# Editing a minibinder against 4-hydroxybenzoyl-CoA thioesterase

The target is 4-hydroxybenzoyl-CoA thioesterase from Pseudomonadota.

Target sequence: MSTHKEIVYTARVEFGDCDPAGIVWFPNFFRWIDAASRHFFAGCGVPRWEETTQTIGVIGTPLVDTHTRFVKVASYGDTLEIAVRITEWRDKSFVQTYRVTRGEDLILECEEVRIFAAKREGGGIRAVPIPPSIRALCE

Starting binder: MLFSVRVRNEDENGNTGDPEGDIRVTVTPTDPDDGSIVDEYETLIPPGQSIDNVAEVLKEVFS

Computed backbone of the complex, before any changes:
């Protein structure tokens, strides 16, 4: 039976995140999800991407696929908890999952596929094998 | 109302995994009573952009 490390990110819904009725405009959830992804790696003890760029050439974990199922709306003043896990490790990519709640209410579930990336000579980015040291921290 | 959103990069064969490929955005509203698909909205954004910032991609599409 596998156990996945879980780290929770907390976000407060602010006025500017909402439409005039006070309902979160759905793209704003992805700002919080992206912050939650960074928070997950920091909580695992992974150095900031600025440092990993210098030490091992890894510039970050860009997203290549995201799929989100929205269950309930969130409103101005809500406090959201975003539970983050990595549920699958591949050669160069991984699956990161998010469960967003307000108290006991499920707001959304999100599944992302991200890669570990390095700069390509001549510009752009390429996927690289997942560094074993980083995987060991996040398992 | 339940709906889903998918944002993904496509390679030249239409497969997910090219971080510099076209970005396909799909939004699928569902009937809250039975979960059936009510509609589907889809658009393709040209290469040279990254989905590093999904929120901004979606805001541009739905602004």

All structures and binding changes here are computational predictions, not measurements.

## The binder's helix and first strand

Trial 1 makes L58F in the binder's helix, where Leu58 rests against the target's Phe26, Pro27 and Phe30. As far as predicted binding goes, L58F is strongly detrimental. Phe58 reaches the same residues, but the binder's Val54, Ala55 and Lys59 all lose some packing. The larger ring probably props the helix away from the target.

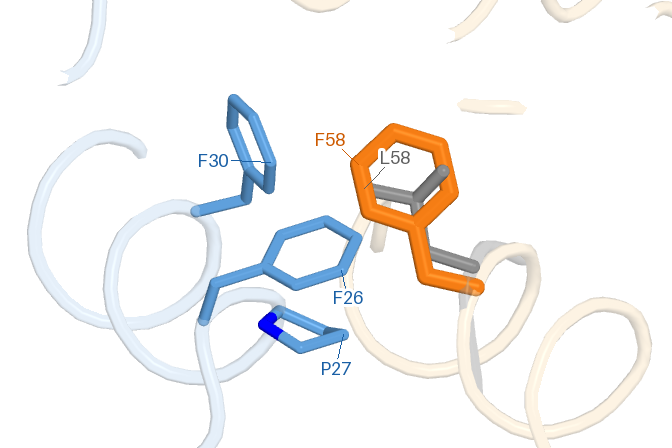
L58F beside target Phe26, Pro27 and Phe30, with the old side chain gray, the new one orange and the target's residues blue. Here and below, any dashes link polar atoms that lie close in one sampled model; the discussion ignores those that don't recur across predictions.

Trial 2 makes F3Y/V5A/L58R. Phe3 and Val5, on the binder's first strand, touch target Phe26 and Phe70, and Leu58 shares Phe26 with them. The predicted effect on binding, judged against the running best, is a large reduction. The binder cannot be placed reliably. A charge in this nonpolar patch is a plausible cause, though no edit is isolated.

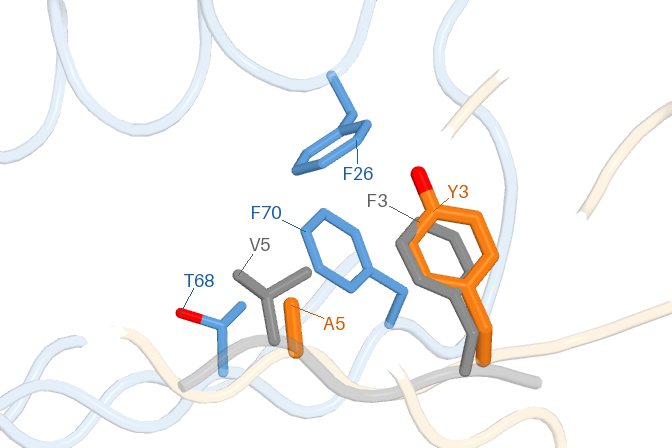
F3Y/V5A with target Phe26, Thr68 and Phe70.

Trial 3 makes R6F/P19V/L58E. Arg6 forms a salt bridge with target Asp65, loop residue Pro19 touches target Ile115 and Ile125, and Leu58 covers the nonpolar patch. With these edits on the binder, modelled binding is far below the running best. No trustworthy arrangement emerges, perhaps because burying glutamate is costly and the salt bridge cannot form.

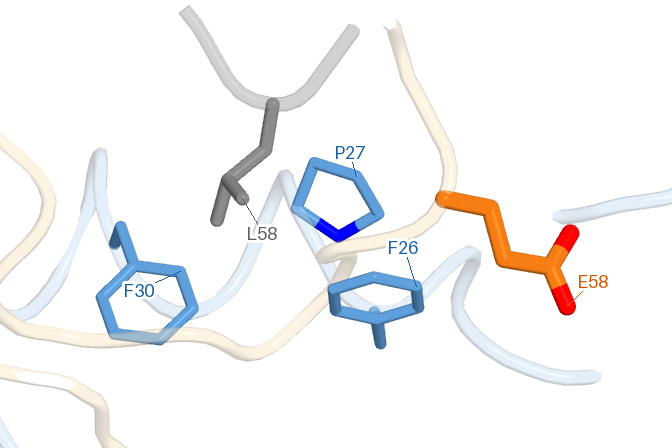
L58E laid onto the earlier design's pose, with target Phe26, Pro27 and Phe30.

Trial 4 makes M1H/G35D/K59R. Met1 grazes target Phe70, and loop residue Gly35 has no lasting contact. Lys59, on the helix, touches target Trp25 and Pro27, hydrogen-bonds to Asn28 and lies near the like-charged Arg31. The model estimates that these edits boost binding, and all three enter the running best. His1 lies against target Arg69 and Val71, Asp35 stays uninvolved, and Arg59 retains only its proximity to target Arg31. The added packing at the terminus may explain the gain, but the credit cannot be divided.

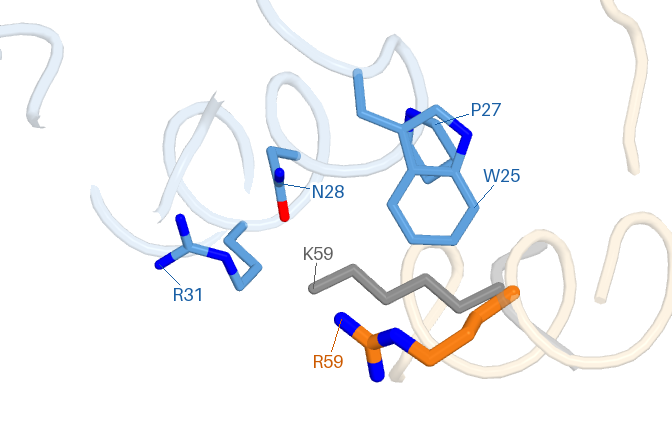
K59R with target Trp25, Pro27, Asn28 and Arg31.

## Around target Thr66 and Phe30

Trial 5 makes S4A/V7I/T16V. Strand residues Ser4 and Val7 touch target Arg69 and Thr66 respectively, and loop residue Thr16 touches target Asp65. This variant loses predicted affinity. The new side chains keep those partners, but binder Val54 parts from target Thr66, possibly crowded out by the larger Ile7.

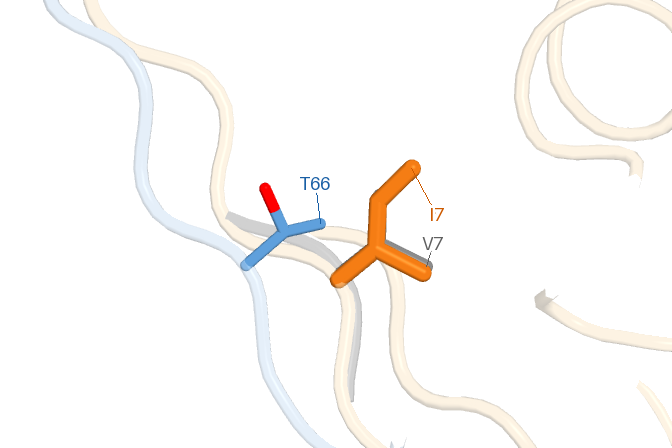
V7I with target Thr66.

Trial 6 makes A55D on the helix, where Ala55 only brushes target Pro27, Phe30 and Arg31. When A55D is introduced, the modelled complex is weaker. Asp55 meets target Pro27 and Arg31 without forming a salt bridge, so it may shed water with little in return. A nearby opposite charge does not guarantee a gain.

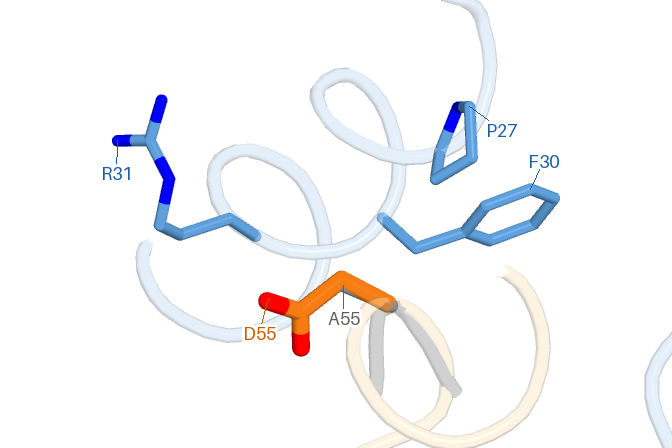
A55D with target Pro27, Phe30 and Arg31.

Trial 7 makes T16V alone, replacing the threonine beside target Asp65. For predicted binding, T16V is detrimental. Val16 touches both Val64 and Asp65 of the target, so lost packing does not explain this. Valine resembles threonine in shape but lacks its hydroxyl, which may suit the acidic neighbour better. This edit could also have contributed to the loss in trial 5.

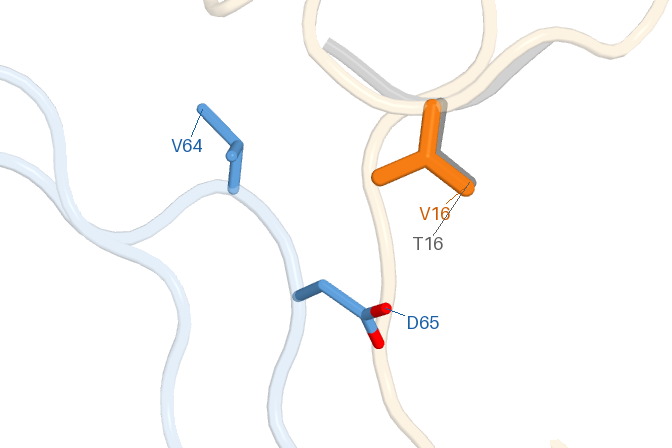
T16V with target Val64 and Asp65.

Trial 8 makes V7S/I51F/F62L. Val7 sits against target Thr66, loop residue Ile51 against target Leu63 and Val64, and helix residue Phe62 against target Phe26. Judged against the running best, the computed effect is a reduction in binding. Ser7 keeps only its backbone hydrogen bond, Phe51 trades target Val64 for Phe30, and Leu62 still reaches target Phe26. Binder Val54 loses target Phe30 and Thr66, suggesting a poorer fit despite some new contacts elsewhere.

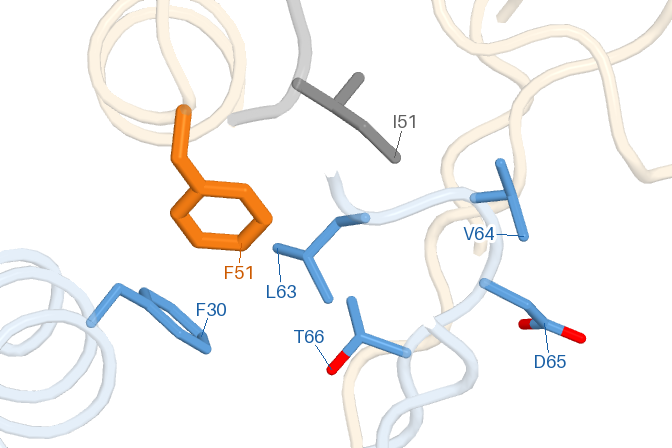
I51F with target Phe30, Leu63, Val64, Asp65 and Thr66.

## The binder's N-terminus and the target's aromatic patch

Trial 9 makes L2F/F3D/E20K. Leu2 touches target Val71 and Lys72, Phe3 touches target Phe26 and Phe70, and loop residue Glu20 hydrogen-bonds to the backbone of target Ile125. These edits send predicted binding sharply down from the running best. Phe2 moves onto the target's two rings, Asp3 keeps only its backbone bond, and Lys20 has no stable partner. Binder His1 and Ser4 also lose their packing. The terminus may be rearranging to cover rings that aspartate suits poorly.

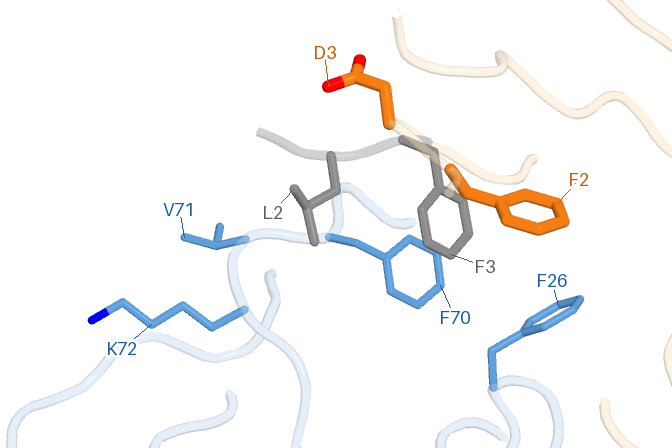
L2F/F3D with target Phe26, Phe70, Val71 and Lys72.

Trial 10 makes F3I/D52E/L58E. Phe3 and Leu58 cover the aromatic patch, while loop residue Asp52 touches target Pro62 and hydrogen-bonds to the backbone of target Leu63. The model estimates that binding is greatly diminished. The complex is too uncertain to interpret. L58E, shared with trial 3, is a likely contributor but is not isolated.

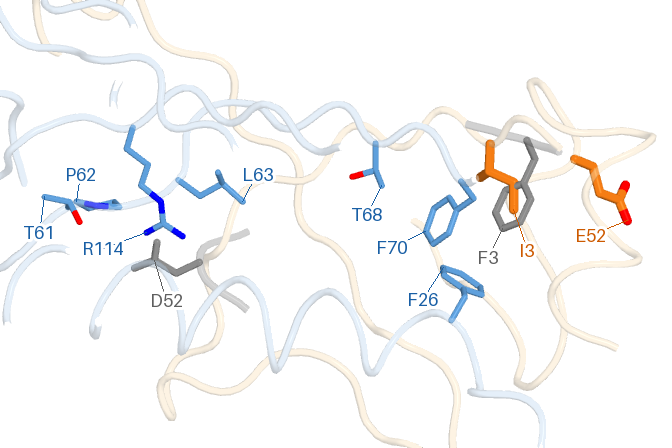
F3I/D52E with target residues including Phe26, Pro62, Leu63 and Phe70.

Trial 11 makes H1W/V5I/A55I. His1 touches target Arg69 and Val71, Val5 touches target Phe70 and pairs with the backbone of Thr68, and Ala55 skims the target's helix. This variant loses much of its predicted affinity. Ile5 adds target Phe26 and Ile55 presses on target Pro27 and Phe30, but Trp1 makes only glancing contact. Binder Val54 and Leu58 lose some packing, so the added bulk may displace existing contacts.

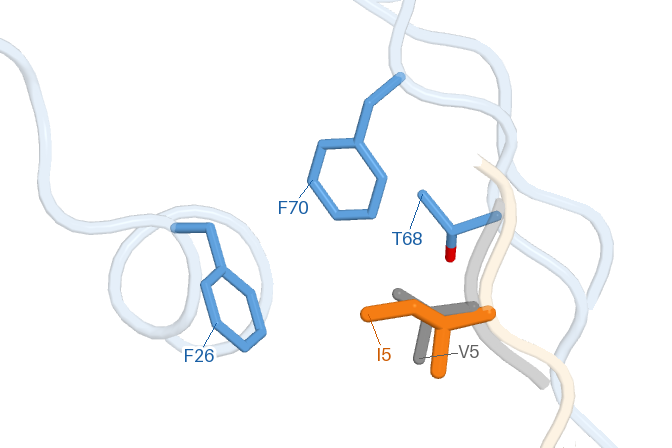
V5I with target Phe26, Thr68 and Phe70.

Trial 12 makes L58F on the current running best, where Leu58 still touches target Phe26, Pro27 and Phe30. With L58F introduced, the predicted complex is much weaker. Phe58 misses target Phe30, and binder Val54 loses target Thr66. As in trial 1, the site seems to select for shape as well as hydrophobicity.

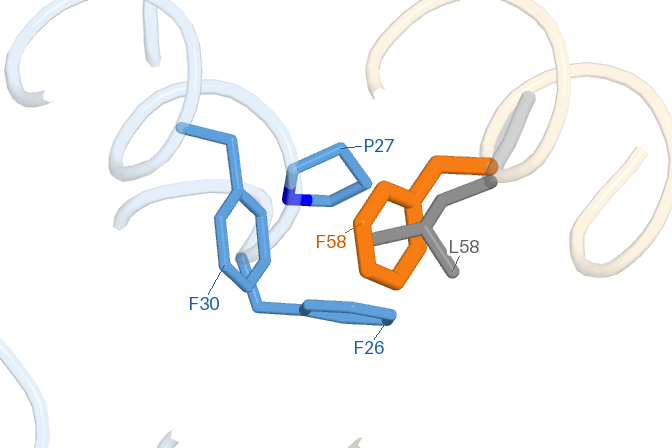
L58F with target Phe26, Pro27 and Phe30.

Trial 13 makes F3M, replacing the ring that lies against target Phe26 and Phe70. As far as predicted binding goes, F3M is about neutral, and the running best keeps Phe3. Met3 preserves that packing and the backbone bond to target Phe70, suggesting that a flexible nonpolar chain can stand in for the ring.

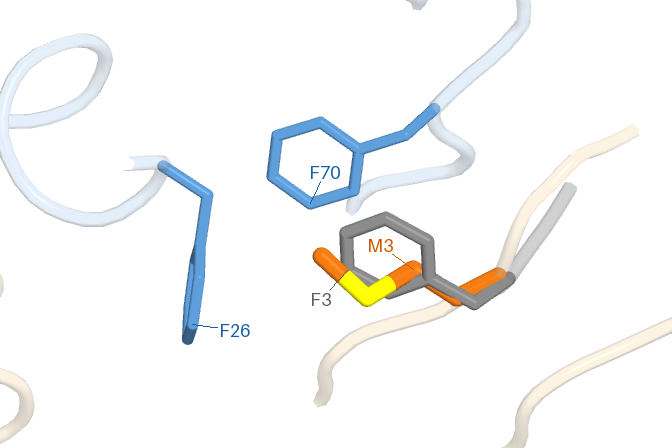
F3M with target Phe26 and Phe70.

Trial 14 makes H1M/L2K/V57I. His1 and Leu2 together cover target Arg69, Val71 and Lys72, while helix residue Val57 has no regular target partner. These edits put computed binding far below the running best. Neither Met1 nor Ile57 engages the target. Lys2 gives up leucine's packing and its backbone bond to target Phe70, and sits near target Arg69, where repulsion may help loosen the terminus.

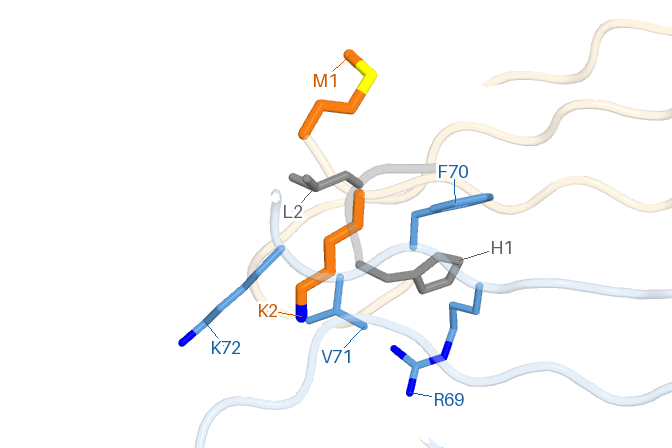
H1M/L2K with target Arg69, Phe70, Val71 and Lys72.

## Target Leu63 and the neighbouring helix

Trial 15 makes R6T/D52I/L58Y. Arg6 pairs with target Asp65, Asp52 bonds to the backbone of target Leu63, and Leu58 rests on the target's helix. The model estimates a steep fall in binding. It finds no dependable placement, plausibly because two polar anchors are removed while a bulky ring enters position 58.

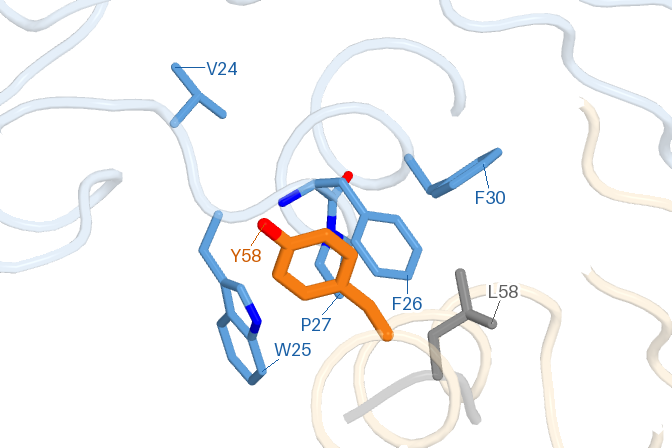
L58Y laid onto the earlier design's pose, with target Val24, Trp25, Phe26, Pro27 and Phe30.

Trial 16 makes N9F on the first strand, where Asn9 meets the target only through a backbone hydrogen bond to Val64. The N9F variant gains predicted affinity and becomes the running best. Phe9 keeps that bond and lays its ring against target Leu63 and Val64. Binder Thr16 and Pro19 gain packing, although Ile51 loses target Leu63. Covering this nonpolar surface while preserving the strand pairing probably explains the gain.

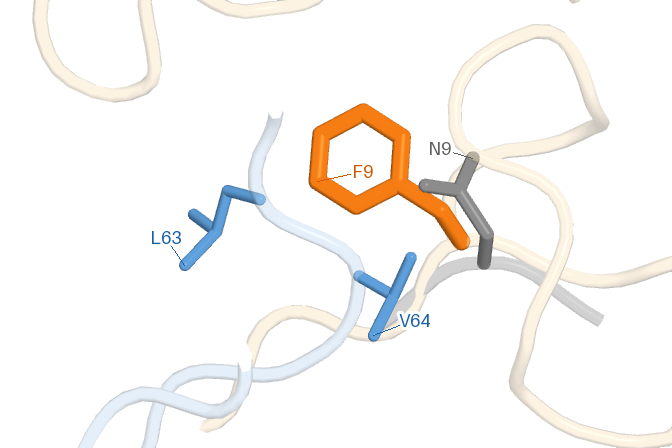
N9F with target Leu63 and Val64.

Trial 17 makes H1M/L2A/A55L. His1 and Leu2 lie around target Val71, and Ala55 now touches target Phe30 and Arg31. This variant is expected to lose a great deal of affinity. Met1 disengages, Ala2 only grazes target Phe70, and Leu55 trades target Phe30 for Pro27. Binder Val5 and Val54 also lose some packing. A loosened terminus and a crowded helix may both contribute.

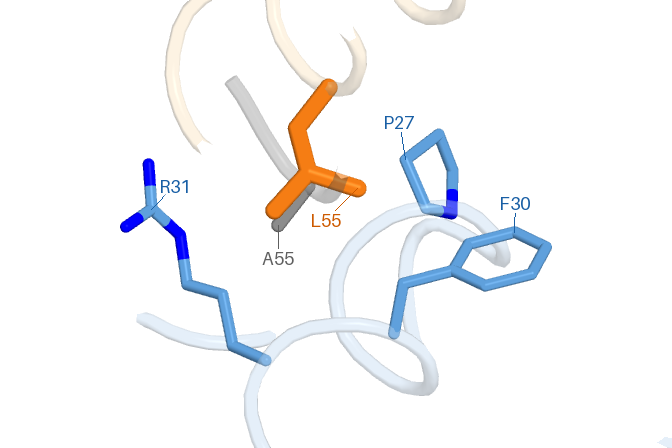
A55L with target Pro27, Phe30 and Arg31.

## The whole interface

The best design carries M1H/N9F/G35D/K59R. Its predicted binding is far better than the starting binder's, and its interface is modelled with confidence.

Final binder: HLFSVRVRFEDENGNTGDPEGDIRVTVTPTDPDDDSIVDEYETLIPPGQSIDNVAEVLREVFS

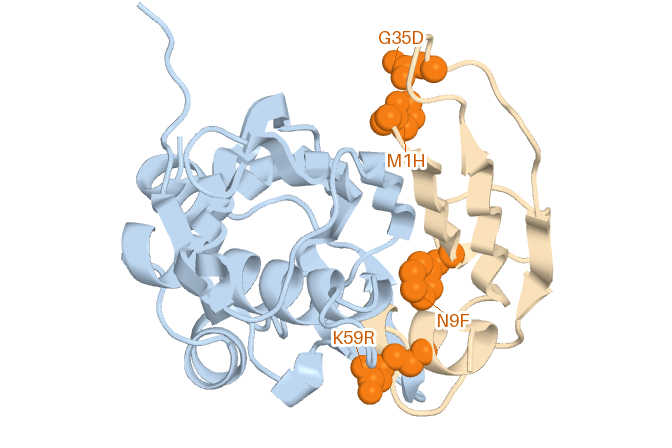
The final complex, with the target pale blue, the binder pale orange and side chains that differ from the start as orange spheres.

The predictions favor a binder strand whose backbone pairs with target Val64, Thr66, Thr68 and Phe70. Along it, they favor phenylalanine or methionine at position 3 against target Phe26 and Phe70, and phenylalanine at position 9 over target Leu63 and Val64. The best design also has His1 and Leu2 around target Val71, compact valines at 5 and 7, Arg6 paired with target Asp65, and Pro19 and Glu20 at target Ile125, though these positions change only in combined edits.

On the binder's helix, the predictions favor leucine at 58 against target Phe26, Pro27 and Phe30, a small alanine at 55, and undisturbed packing by Val54. They disfavor phenylalanine at 58, aspartate at 55 and valine in place of the loop's polar Thr16. Combined edits also suggest avoiding charge at binder positions 2, 3 and 58, and extra bulk at 55.